An aspartate set in a glycine-rich loop is the most distinctive residue of this site on a bacterial protein containing a bifunctional deaminase-reductase C-terminal domain. Beside the loop lie helices bearing charged and hydrophobic side chains. The binder was a 119-residue nanobody. All structures and binding outcomes here were predicted by computation, and none was measured experimentally.

Target sequence: MRVLLSTDVSVPPDSSRNAHAYPASAPGSTEVDLDIVYGLPELTAGIPHIRSNFVASVDGAIEIDGRSGDLGGPADLRVFRALRWLADVVLVGAGTVRTEDYGPVPVPAARQEIRVAAGLAPIPPVAVVSGRLDLDPDARLFGGAVRPLLLTCEAAPIELRRALEPVADVVSCGERTVEPAAVLAALAERGLLRVLTEGGPTLHSQLARAGLLDEVCVTLAPVLAGPARLGMMAGASWTAPQHLRLLHVLEEDGSLFLRFGR

Starting nanobody: QVKLQESGGGLVQPGESLTLSCAVSVRSFSLYRFGWYRQAPGKQREMVASIYSSSNTKYLDSVKGRFTVSRDNTKNTVKLQMNSLKPEDTAIYYCNALRETRYKEENYWGQGTQVTVSS

Predicted complex (target, then binder):
Amino acid sequence: MRVLLSTDVSVPPDSSRNAHAYPASAPGSTEVDLDIVYGLPELTAGIPHIRSNFVASVDGAIEIDGRSGDLGGPADLRVFRALRWLADVVLVGAGTVRTEDYGPVPVPAARQEIRVAAGLAPIPPVAVVSGRLDLDPDARLFGGAVRPLLLTCEAAPIELRRALEPVADVVSCGERTVEPAAVLAALAERGLLRVLTEGGPTLHSQLARAGLLDEVCVTLAPVLAGPARLGMMAGASWTAPQHLRLLHVLEEDGSLFLRFGR
Amino acid sequence: QVKLQESGGGLVQPGESLTLSCAVSVRSFSLYRFGWYRQAPGKQREMVASIYSSSNTKYLDSVKGRFTVSRDNTKNTVKLQMNSLKPEDTAIYYCNALRETRYKEENYWGQGTQVTVSS
Repeated sequence: MRVLLSTDVSVPPDSSRNAHAYPASAPGSTEVDLDIVYGLPELTAGIPHIRSNFVASVDGAIEIDGRSGDLGGPADLRVFRALRWLADVVLVGAGTVRTEDYGPVPVPAARQEIRVAAGLAPIPPVAVVSGRLDLDPDARLFGGAVRPLLLTCEAAPIELRRALEPVADVVSCGERTVEPAAVLAALAERGLLRVLTEGGPTLHSQLARAGLLDEVCVTLAPVLAGPARLGMMAGASWTAPQHLRLLHVLEEDGSLFLRFGR
Repeated sequence: QVKLQESGGGLVQPGESLTLSCAVSVRSFSLYRFGWYRQAPGKQREMVASIYSSSNTKYLDSVKGRFTVSRDNTKNTVKLQMNSLKPEDTAIYYCNALRETRYKEENYWGQGTQVTVSS
């Protein structure tokens, strides 16, 4: 993985005074520590920092035939894992949990020790946003040692809440719908301040529209998916577009790893 | 559904060559790492060769320089060229398909093909 551009002064770009600093697809031209280049800023106590991570085709699709797995390669997987391992919590919508068949976050034993030494939980929990609680209590998500957090609302069916309470921590985050500010308050109350959201598109748009999305990370895969595709944002319209600043560009095997901030 | 079908095994003399082939029925062949594994009677299965791309291959030390793994992304086939065969190469050879995605790992095995090098 090589750095093409970075605004972080502690992470030197591979660029030099010589214009040939970017050899295309050259293996091993640079080595980057993903924990450093994706390092979060010093957080204000009690205030969550929310980062998103998506993989997309050049033409903007986040899935092929209903799954994102056909977009990413080995380099994307390394970045995806590194971002999860830097987080206190993985925040995701129920639709994406069902579509991708989410399980517990895999963390190797050596990485769990590094996290504990840094003051993090050994394994970050998955927090699912679901106003309807339309989740199977026997799904892979509920089969690990770490209980998922289910962020719902008071209007959710009580029988579904009771069915899920044995396997998850169920928290109300609004009356009729799940409210983004209540979601963040629930996470902050639990000390889960380093938030990684993996979508889906509806949750991603809700966080952005509420002004709660601090960073957007996107893998741009070297593929065209073609027409009739799902993008990174869905749901209610916005009053205006939001502008981001570029934080870094990484490259490996023709994929770009873009990091944007507010 | 992923299906793997090995072929090309058989009985040969020491020093001869064989080519194993694996026909792969899968939607996104280019996204998989393929491998050849072998298991002799009473021994553990061991990796012989693996390939993700022409520049990303691995070999068991005892076969390095004698065996070559390749893949054809247009025909969805994986091949193992086995040269200078020795009696210790006698085993059942299995094709393997491995794919790690963001959310799950897929790991598939063929039924195997017998390679016998006479002593």

Numbering is sequential along each chain, with no antibody scheme applied. Every step edited the nanobody and was compared with the parent, the best design up to that point.

At the start, CDR1 met the target loop: Arg27 formed salt bridges with target Asp65 and Asp70, and Leu31 rested against Asp70. Tyr52 of CDR2 touched target Pro74. In CDR3, Arg99, Glu100 and Arg102 paired with target Asp70, Arg81 and Asp76, respectively. Binder Thr101 lay on target Gly69, Tyr103 on target Phe80, Glu100 and Tyr102, and Lys104 near the like-charged target Arg67.

## Step 1: positions 28 and 102

Ser28Ala/Arg102Asn gave a lower predicted affinity. Ser28 had only grazed target Asp70, whereas Arg102 had lain against target Val55 and Phe80 while pairing with Asp76. The variant could not be placed reliably, so its contacts were unknown. Asparagine lacks arginine's reach and charge, making it the likelier cause, although neither edit was tested alone.

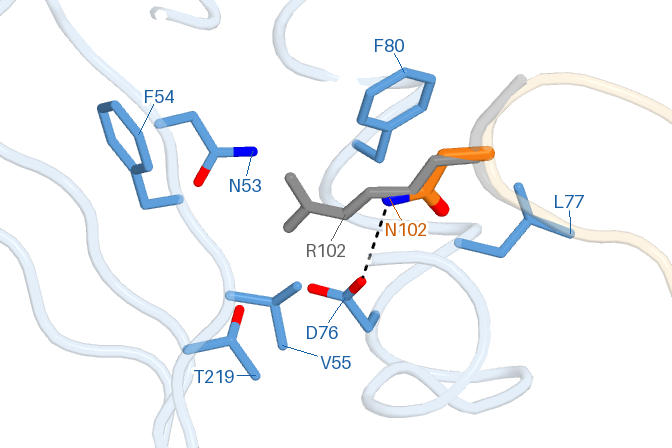
Arg102Asn near target Val55, Asp76 and Phe80, with the old side chain in gray, the new one in orange and target residues in blue. These views use one predicted model apiece and draw its polar contacts as dashes; the text goes by what most predictions agree on, which may be fewer bonds.

## Step 2: positions 52 and 102

With Tyr52Ser/Arg102Tyr, predicted affinity fell. No dependable binding mode emerged. Serine removed the ring that had touched target Pro74, and tyrosine at 102, though bulky, could not replace the salt bridge to target Asp76. Either loss may have mattered.

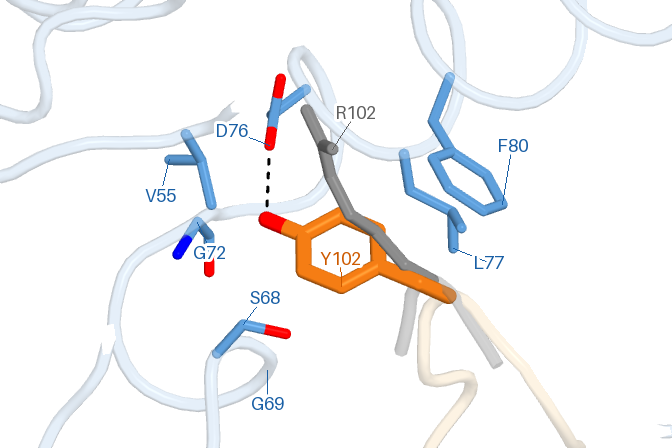
Arg102Tyr beside target Val55, Asp76, Leu77 and Phe80.

## Step 3: positions 27 and 31

Arg27Pro/Leu31Glu left predicted affinity about unchanged. Neither new residue kept a steady hold on the target, so the salt bridges to target Asp65 and Asp70 disappeared, along with the leucine's contact. These original CDR1 interactions apparently contributed little. The starting design remained the parent.

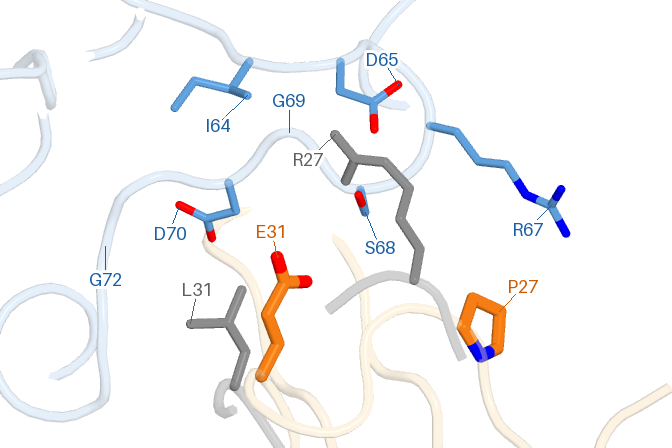
Arg27Pro and Leu31Glu by target Ile64, Asp65 and Asp70.

## Step 4: positions 27, 103 and 104

Predicted affinity decreased with Arg27Glu/Tyr103Asn/Lys104Ser. The modelled placement was too uncertain to assign contacts. The edits put an acid where arginine had faced target aspartates, removed the ring lying on target Phe80 and Tyr102, and deleted a positive charge near target Arg67. Any relief of repulsion at 104 was presumably outweighed.

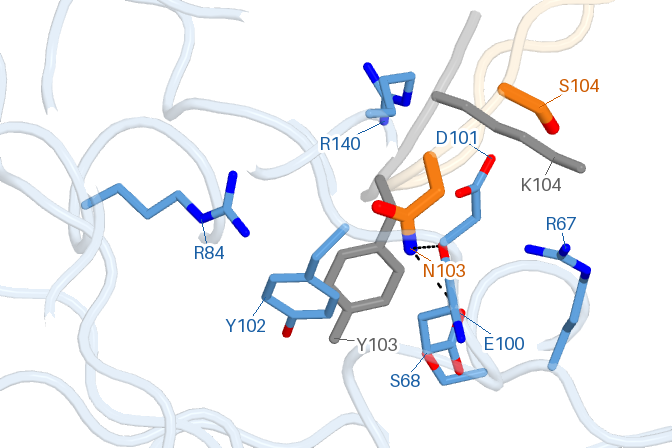
Tyr103Asn and Lys104Ser near target Arg67, Glu100 and Tyr102.

## Step 5: positions 52 and 102

For Tyr52Arg/Arg102Asn, predicted affinity was lower. Again the complex had no reliable geometry. The aromatic contact with target Pro74 was given up, as was the arginine that had reached target Val55, Asp76 and Phe80. Recurrence of Arg102Asn with a different partner edit strengthened the suspicion against it.

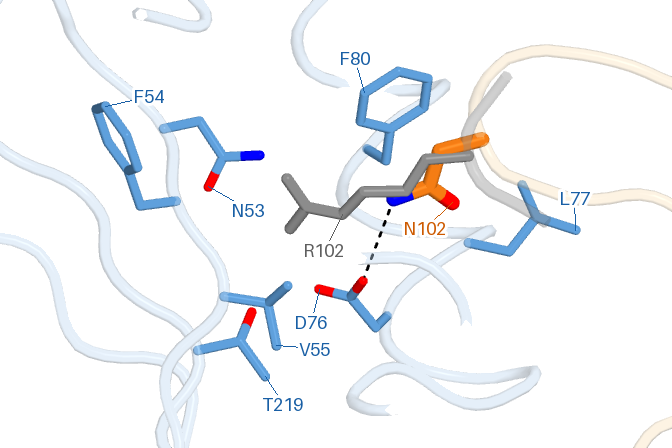
Arg102Asn among target Asn53, Val55, Asp76 and Phe80.

## Step 6: positions 52 and 103

Tyr52Met/Tyr103Glu made predicted affinity fall. This variant also lacked a trustworthy orientation. Methionine might have retained some contact with target Pro74, but glutamate at 103 offered no ring for target Phe80 and Tyr102 and could have been repelled by target Glu100. The starting design was kept.

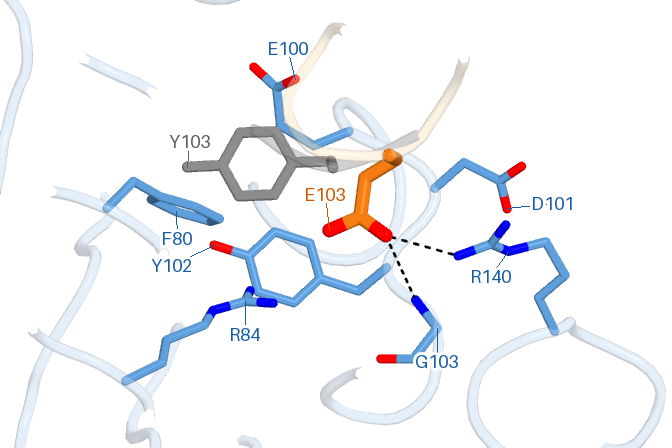
Tyr103Glu near target Phe80, Glu100 and Tyr102.

## Step 7: positions 28 and 31

Predicted affinity rose sharply with Ser28Phe/Leu31Tyr. Where serine had scarcely reached target Asp70, Phe28 settled against the hydrophobic target Ile64 and Val223. Tyr31 exchanged the leucine's Asp70 contact for a position along target Gly72, Gly73 and Pro74, with a hydrogen bond to the Leu71 backbone. Glycines leave the main chain exposed, which can suit a flat ring.

Binder Arg27 also gained contact with target Ile64, and Arg99 traded its Asp70 salt bridge for hydrogen bonds to the backbone of target Asp70 and Gly72. The rings probably improved the fit together, though their shares were not separated. Both edits entered the parent.

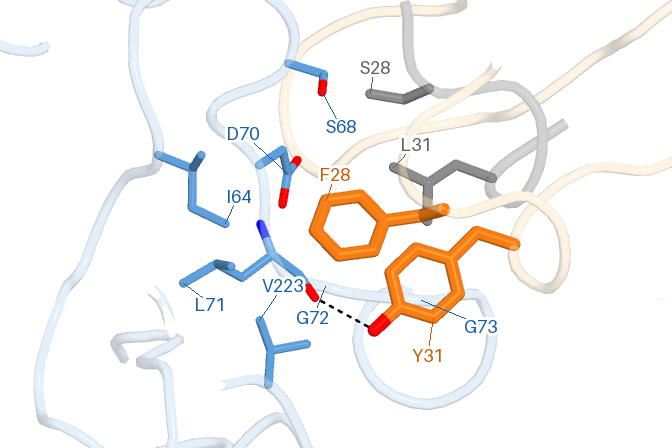
Ser28Phe and Leu31Tyr against target Ile64, Leu71, Gly72, Gly73 and Val223.

## Step 8: positions 54 and 101

After Ser54Asp/Thr101Ser, predicted affinity was higher. Position 54 in CDR2 made no lasting contact before or after. Thr101 had by now only brushed target Asp70 and Leu77, and serine similarly brushed Gly69 and Leu77. Binder Tyr52 lost contact with target Pro74, and binder Glu100 with target Leu77. The contacts did not explain the gain. Both edits were carried forward.

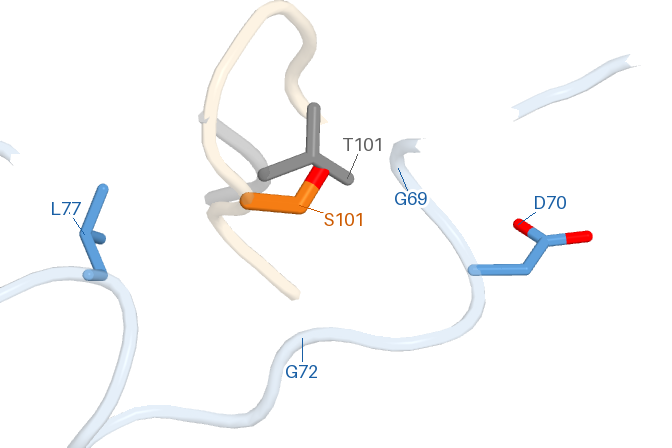
Thr101Ser near target Gly69, Asp70 and Leu77.

## Step 9: positions 56, 104 and 106

Asn56Thr/Lys104Arg/Glu106Tyr increased predicted affinity. Position 56 stayed clear of the target. Arg104, like the lysine, was near target Arg67, but it now lay against that residue, formed a salt bridge with target Glu100 and hydrogen-bonded to the Thr99 backbone. Its broad guanidinium group can serve several acceptors at once. At 106, a glutamate uncomfortably close to target Asp70 became a tyrosine that rested on it and hydrogen-bonded to it, plausibly turning repulsion into attraction.

Binder Ser101 gained a hydrogen bond to target Asp70, and Arg102 gained one to target Asn53 plus contact with Gly69, while Arg99 lost its bond to the Gly69 backbone. All three edits joined the parent.

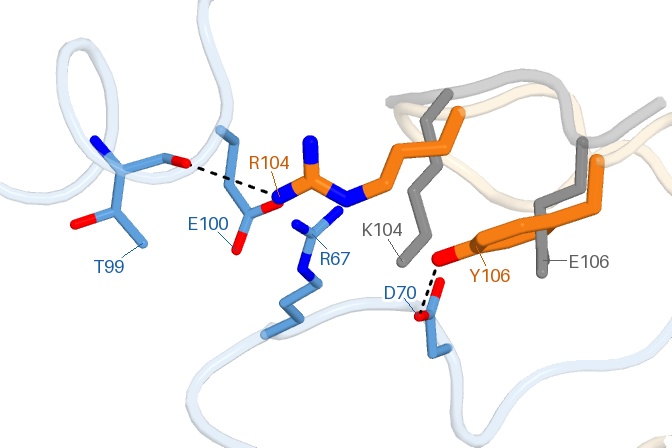
Lys104Arg and Glu106Tyr with target Arg67, Asp70, Thr99 and Glu100.

## Step 10: positions 27, 53 and 102

Arg27Lys/Ser53Glu/Arg102Lys brought a large decrease in predicted affinity. Lys27 still paired with target Asp65 but left Ile64, and Glu53 pressed on target Pro74, which serine had only skimmed. Lys102 kept the salt bridge to target Asp76 but lost Val55 and the hydrogen bond to Asn53. Neighbouring CDR3 contacts with target Ser68, Asp70 and Thr99 also went. Conserving charge was not enough, perhaps because arginine's shape helped organize CDR3, though the other edits may have contributed.

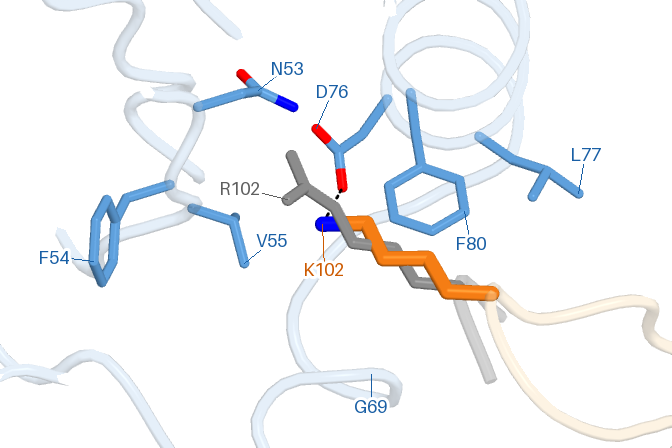
Arg102Lys with target Asn53, Val55, Asp76 and Phe80.

## Step 11: positions 31 and 104

Under the reversions Tyr31Leu/Lys-restoring Arg104Lys, predicted affinity fell steeply. Leu31 touched only target Gly73 and lost the hydrogen bond to the Leu71 backbone. Lys104 barely reached target Arg67 and no longer engaged target Thr99 or Glu100, and binder Tyr103 slipped off target Ser68. This supported the value of Tyr31 and Arg104 as a pair, without ranking them.

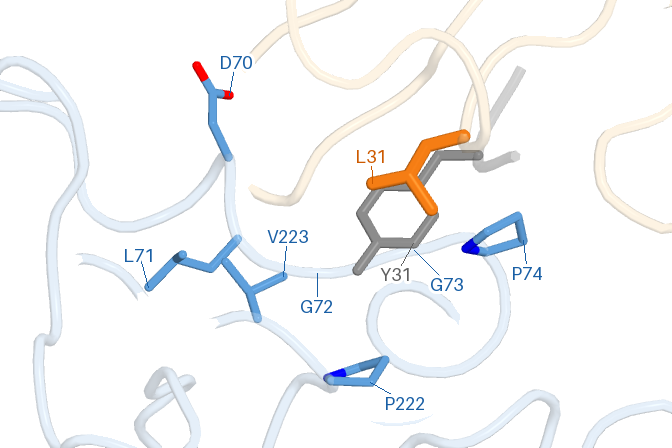
Tyr31Leu along target Leu71, Gly72, Gly73 and Pro74.

## Step 12: positions 28 and 103

Predicted affinity was lower for Phe28Tyr/Tyr103Phe. Tyr28 left target Ile64 and Val223 for Asp70, suggesting that a hydroxyl suited that hydrophobic patch poorly. Phe103 stayed on target Phe80, Glu100 and Tyr102 but lost the parent's hydrogen bond to target Tyr102 and its contacts with Ser68 and Gly69. The hydrogen bonds from binder Arg102 to target Asn53 and from Arg104 to target Thr99 also vanished.

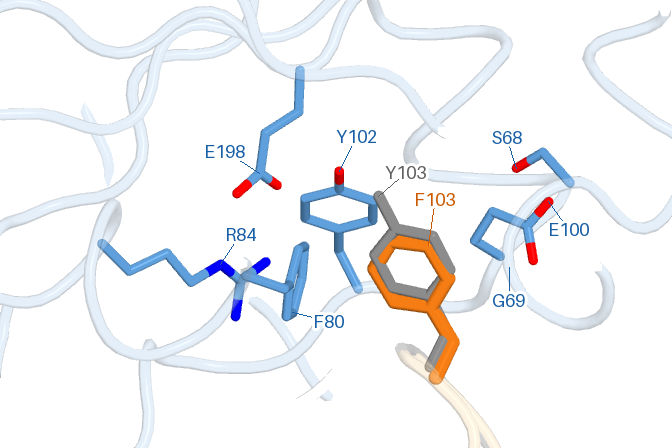
Tyr103Phe near target Ser68, Gly69, Phe80 and Tyr102.

## Step 13: positions 28, 103 and 106

Phe28Val/Tyr103Arg/Tyr106Gln decreased predicted affinity greatly. Val28 no longer reached target Ile64 and Val223, nor did Gln106 hold target Asp70. Arg103 formed a salt bridge with target Glu100 but abandoned target Phe80 and Tyr102. The nanobody shifted, losing its salt bridges to target Asp65 and Arg81 and its hydrogen bond to Leu71, while Arg104 moved beside target Asp101 and Arg140. The new ion pairs apparently could not replace the aromatic rings.

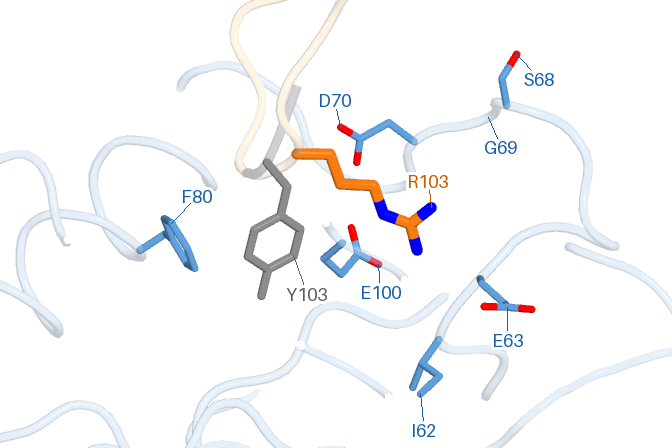
Tyr103Arg near target Asp70, Phe80 and Glu100.

## Step 14: positions 31 and 102

With Tyr31Phe/Arg102Leu, predicted affinity was far lower. Phe31 still covered target Gly72, Gly73 and Pro74 but, lacking a hydroxyl, made no hydrogen bond to Leu71. Leu102 contacted target Gly69, Asp76, Leu77 and Phe80, yet lost Val55, the salt bridge and the hydrogen bond to Asn53. Binder Tyr103 and Arg104 lost target Ser68 and Thr99, respectively. Nonpolar contact alone seemed insufficient at one or both positions.

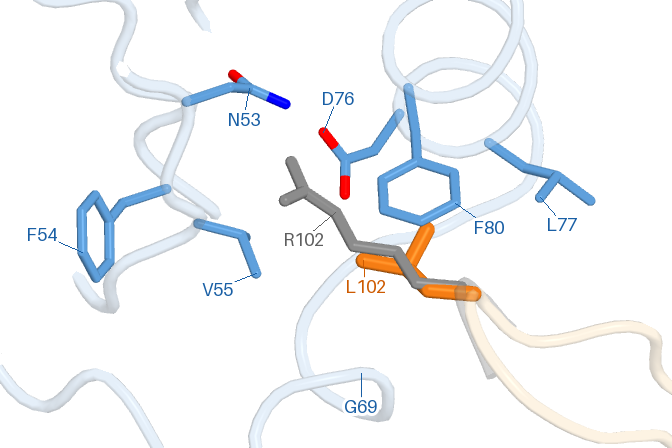
Arg102Leu among target Asn53, Val55, Asp76, Leu77 and Phe80.

## Final design and site preferences

The best design came from step 9 and carried Ser28Phe/Leu31Tyr/Ser54Asp/Asn56Thr/Thr101Ser/Lys104Arg/Glu106Tyr. Its predicted affinity was far higher than at the start, and its modelled interface was moderately confident.

Final nanobody: QVKLQESGGGLVQPGESLTLSCAVSVRFFSYYRFGWYRQAPGKQREMVASIYSDSTTKYLDSVKGRFTVSRDNTKNTVKLQMNSLKPEDTAIYYCNALRESRYREYNYWGQGTQVTVSS

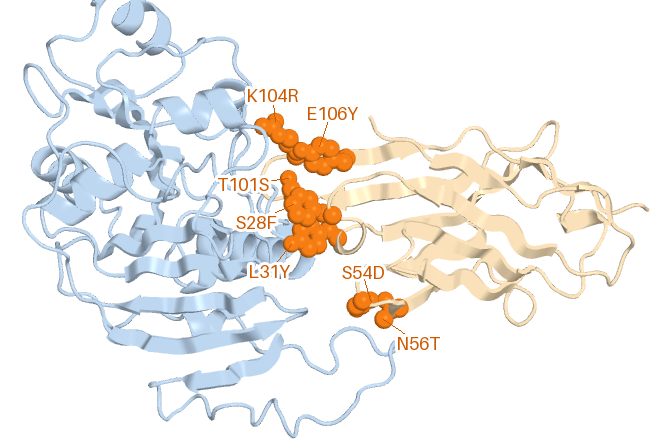
The whole final complex, with the target in pale blue, the binder in pale orange and side chains that differ from the start as orange spheres.

The predictions favored aromatic residues in CDR1: phenylalanine at 28 for target Ile64 and Val223, and tyrosine at 31 to cover the glycine-rich loop and bond to its backbone. In CDR3 they favored arginine at 102 for target Asn53, Val55, Asp76 and Phe80, tyrosine at 103 for target Phe80 and Tyr102, and arginine at 104 for target Thr99 and Glu100. Target Asp70 was best met by hydrogen-bond donors, here binder Arg99, Ser101 and Tyr106. Binder Arg27 and Glu100 supplied salt bridges, although Arg27 seemed dispensable in the starting design and Glu100 was never varied.

Because edits always came in groups, each preference was an inference. The predictions argued against any tested replacement at 102 or 103, lysine in place of the CDR3 arginines, smaller or hydroxylated substitutes for Phe28, removal of the Tyr31 hydroxyl, and an acid at 106 facing target Asp70.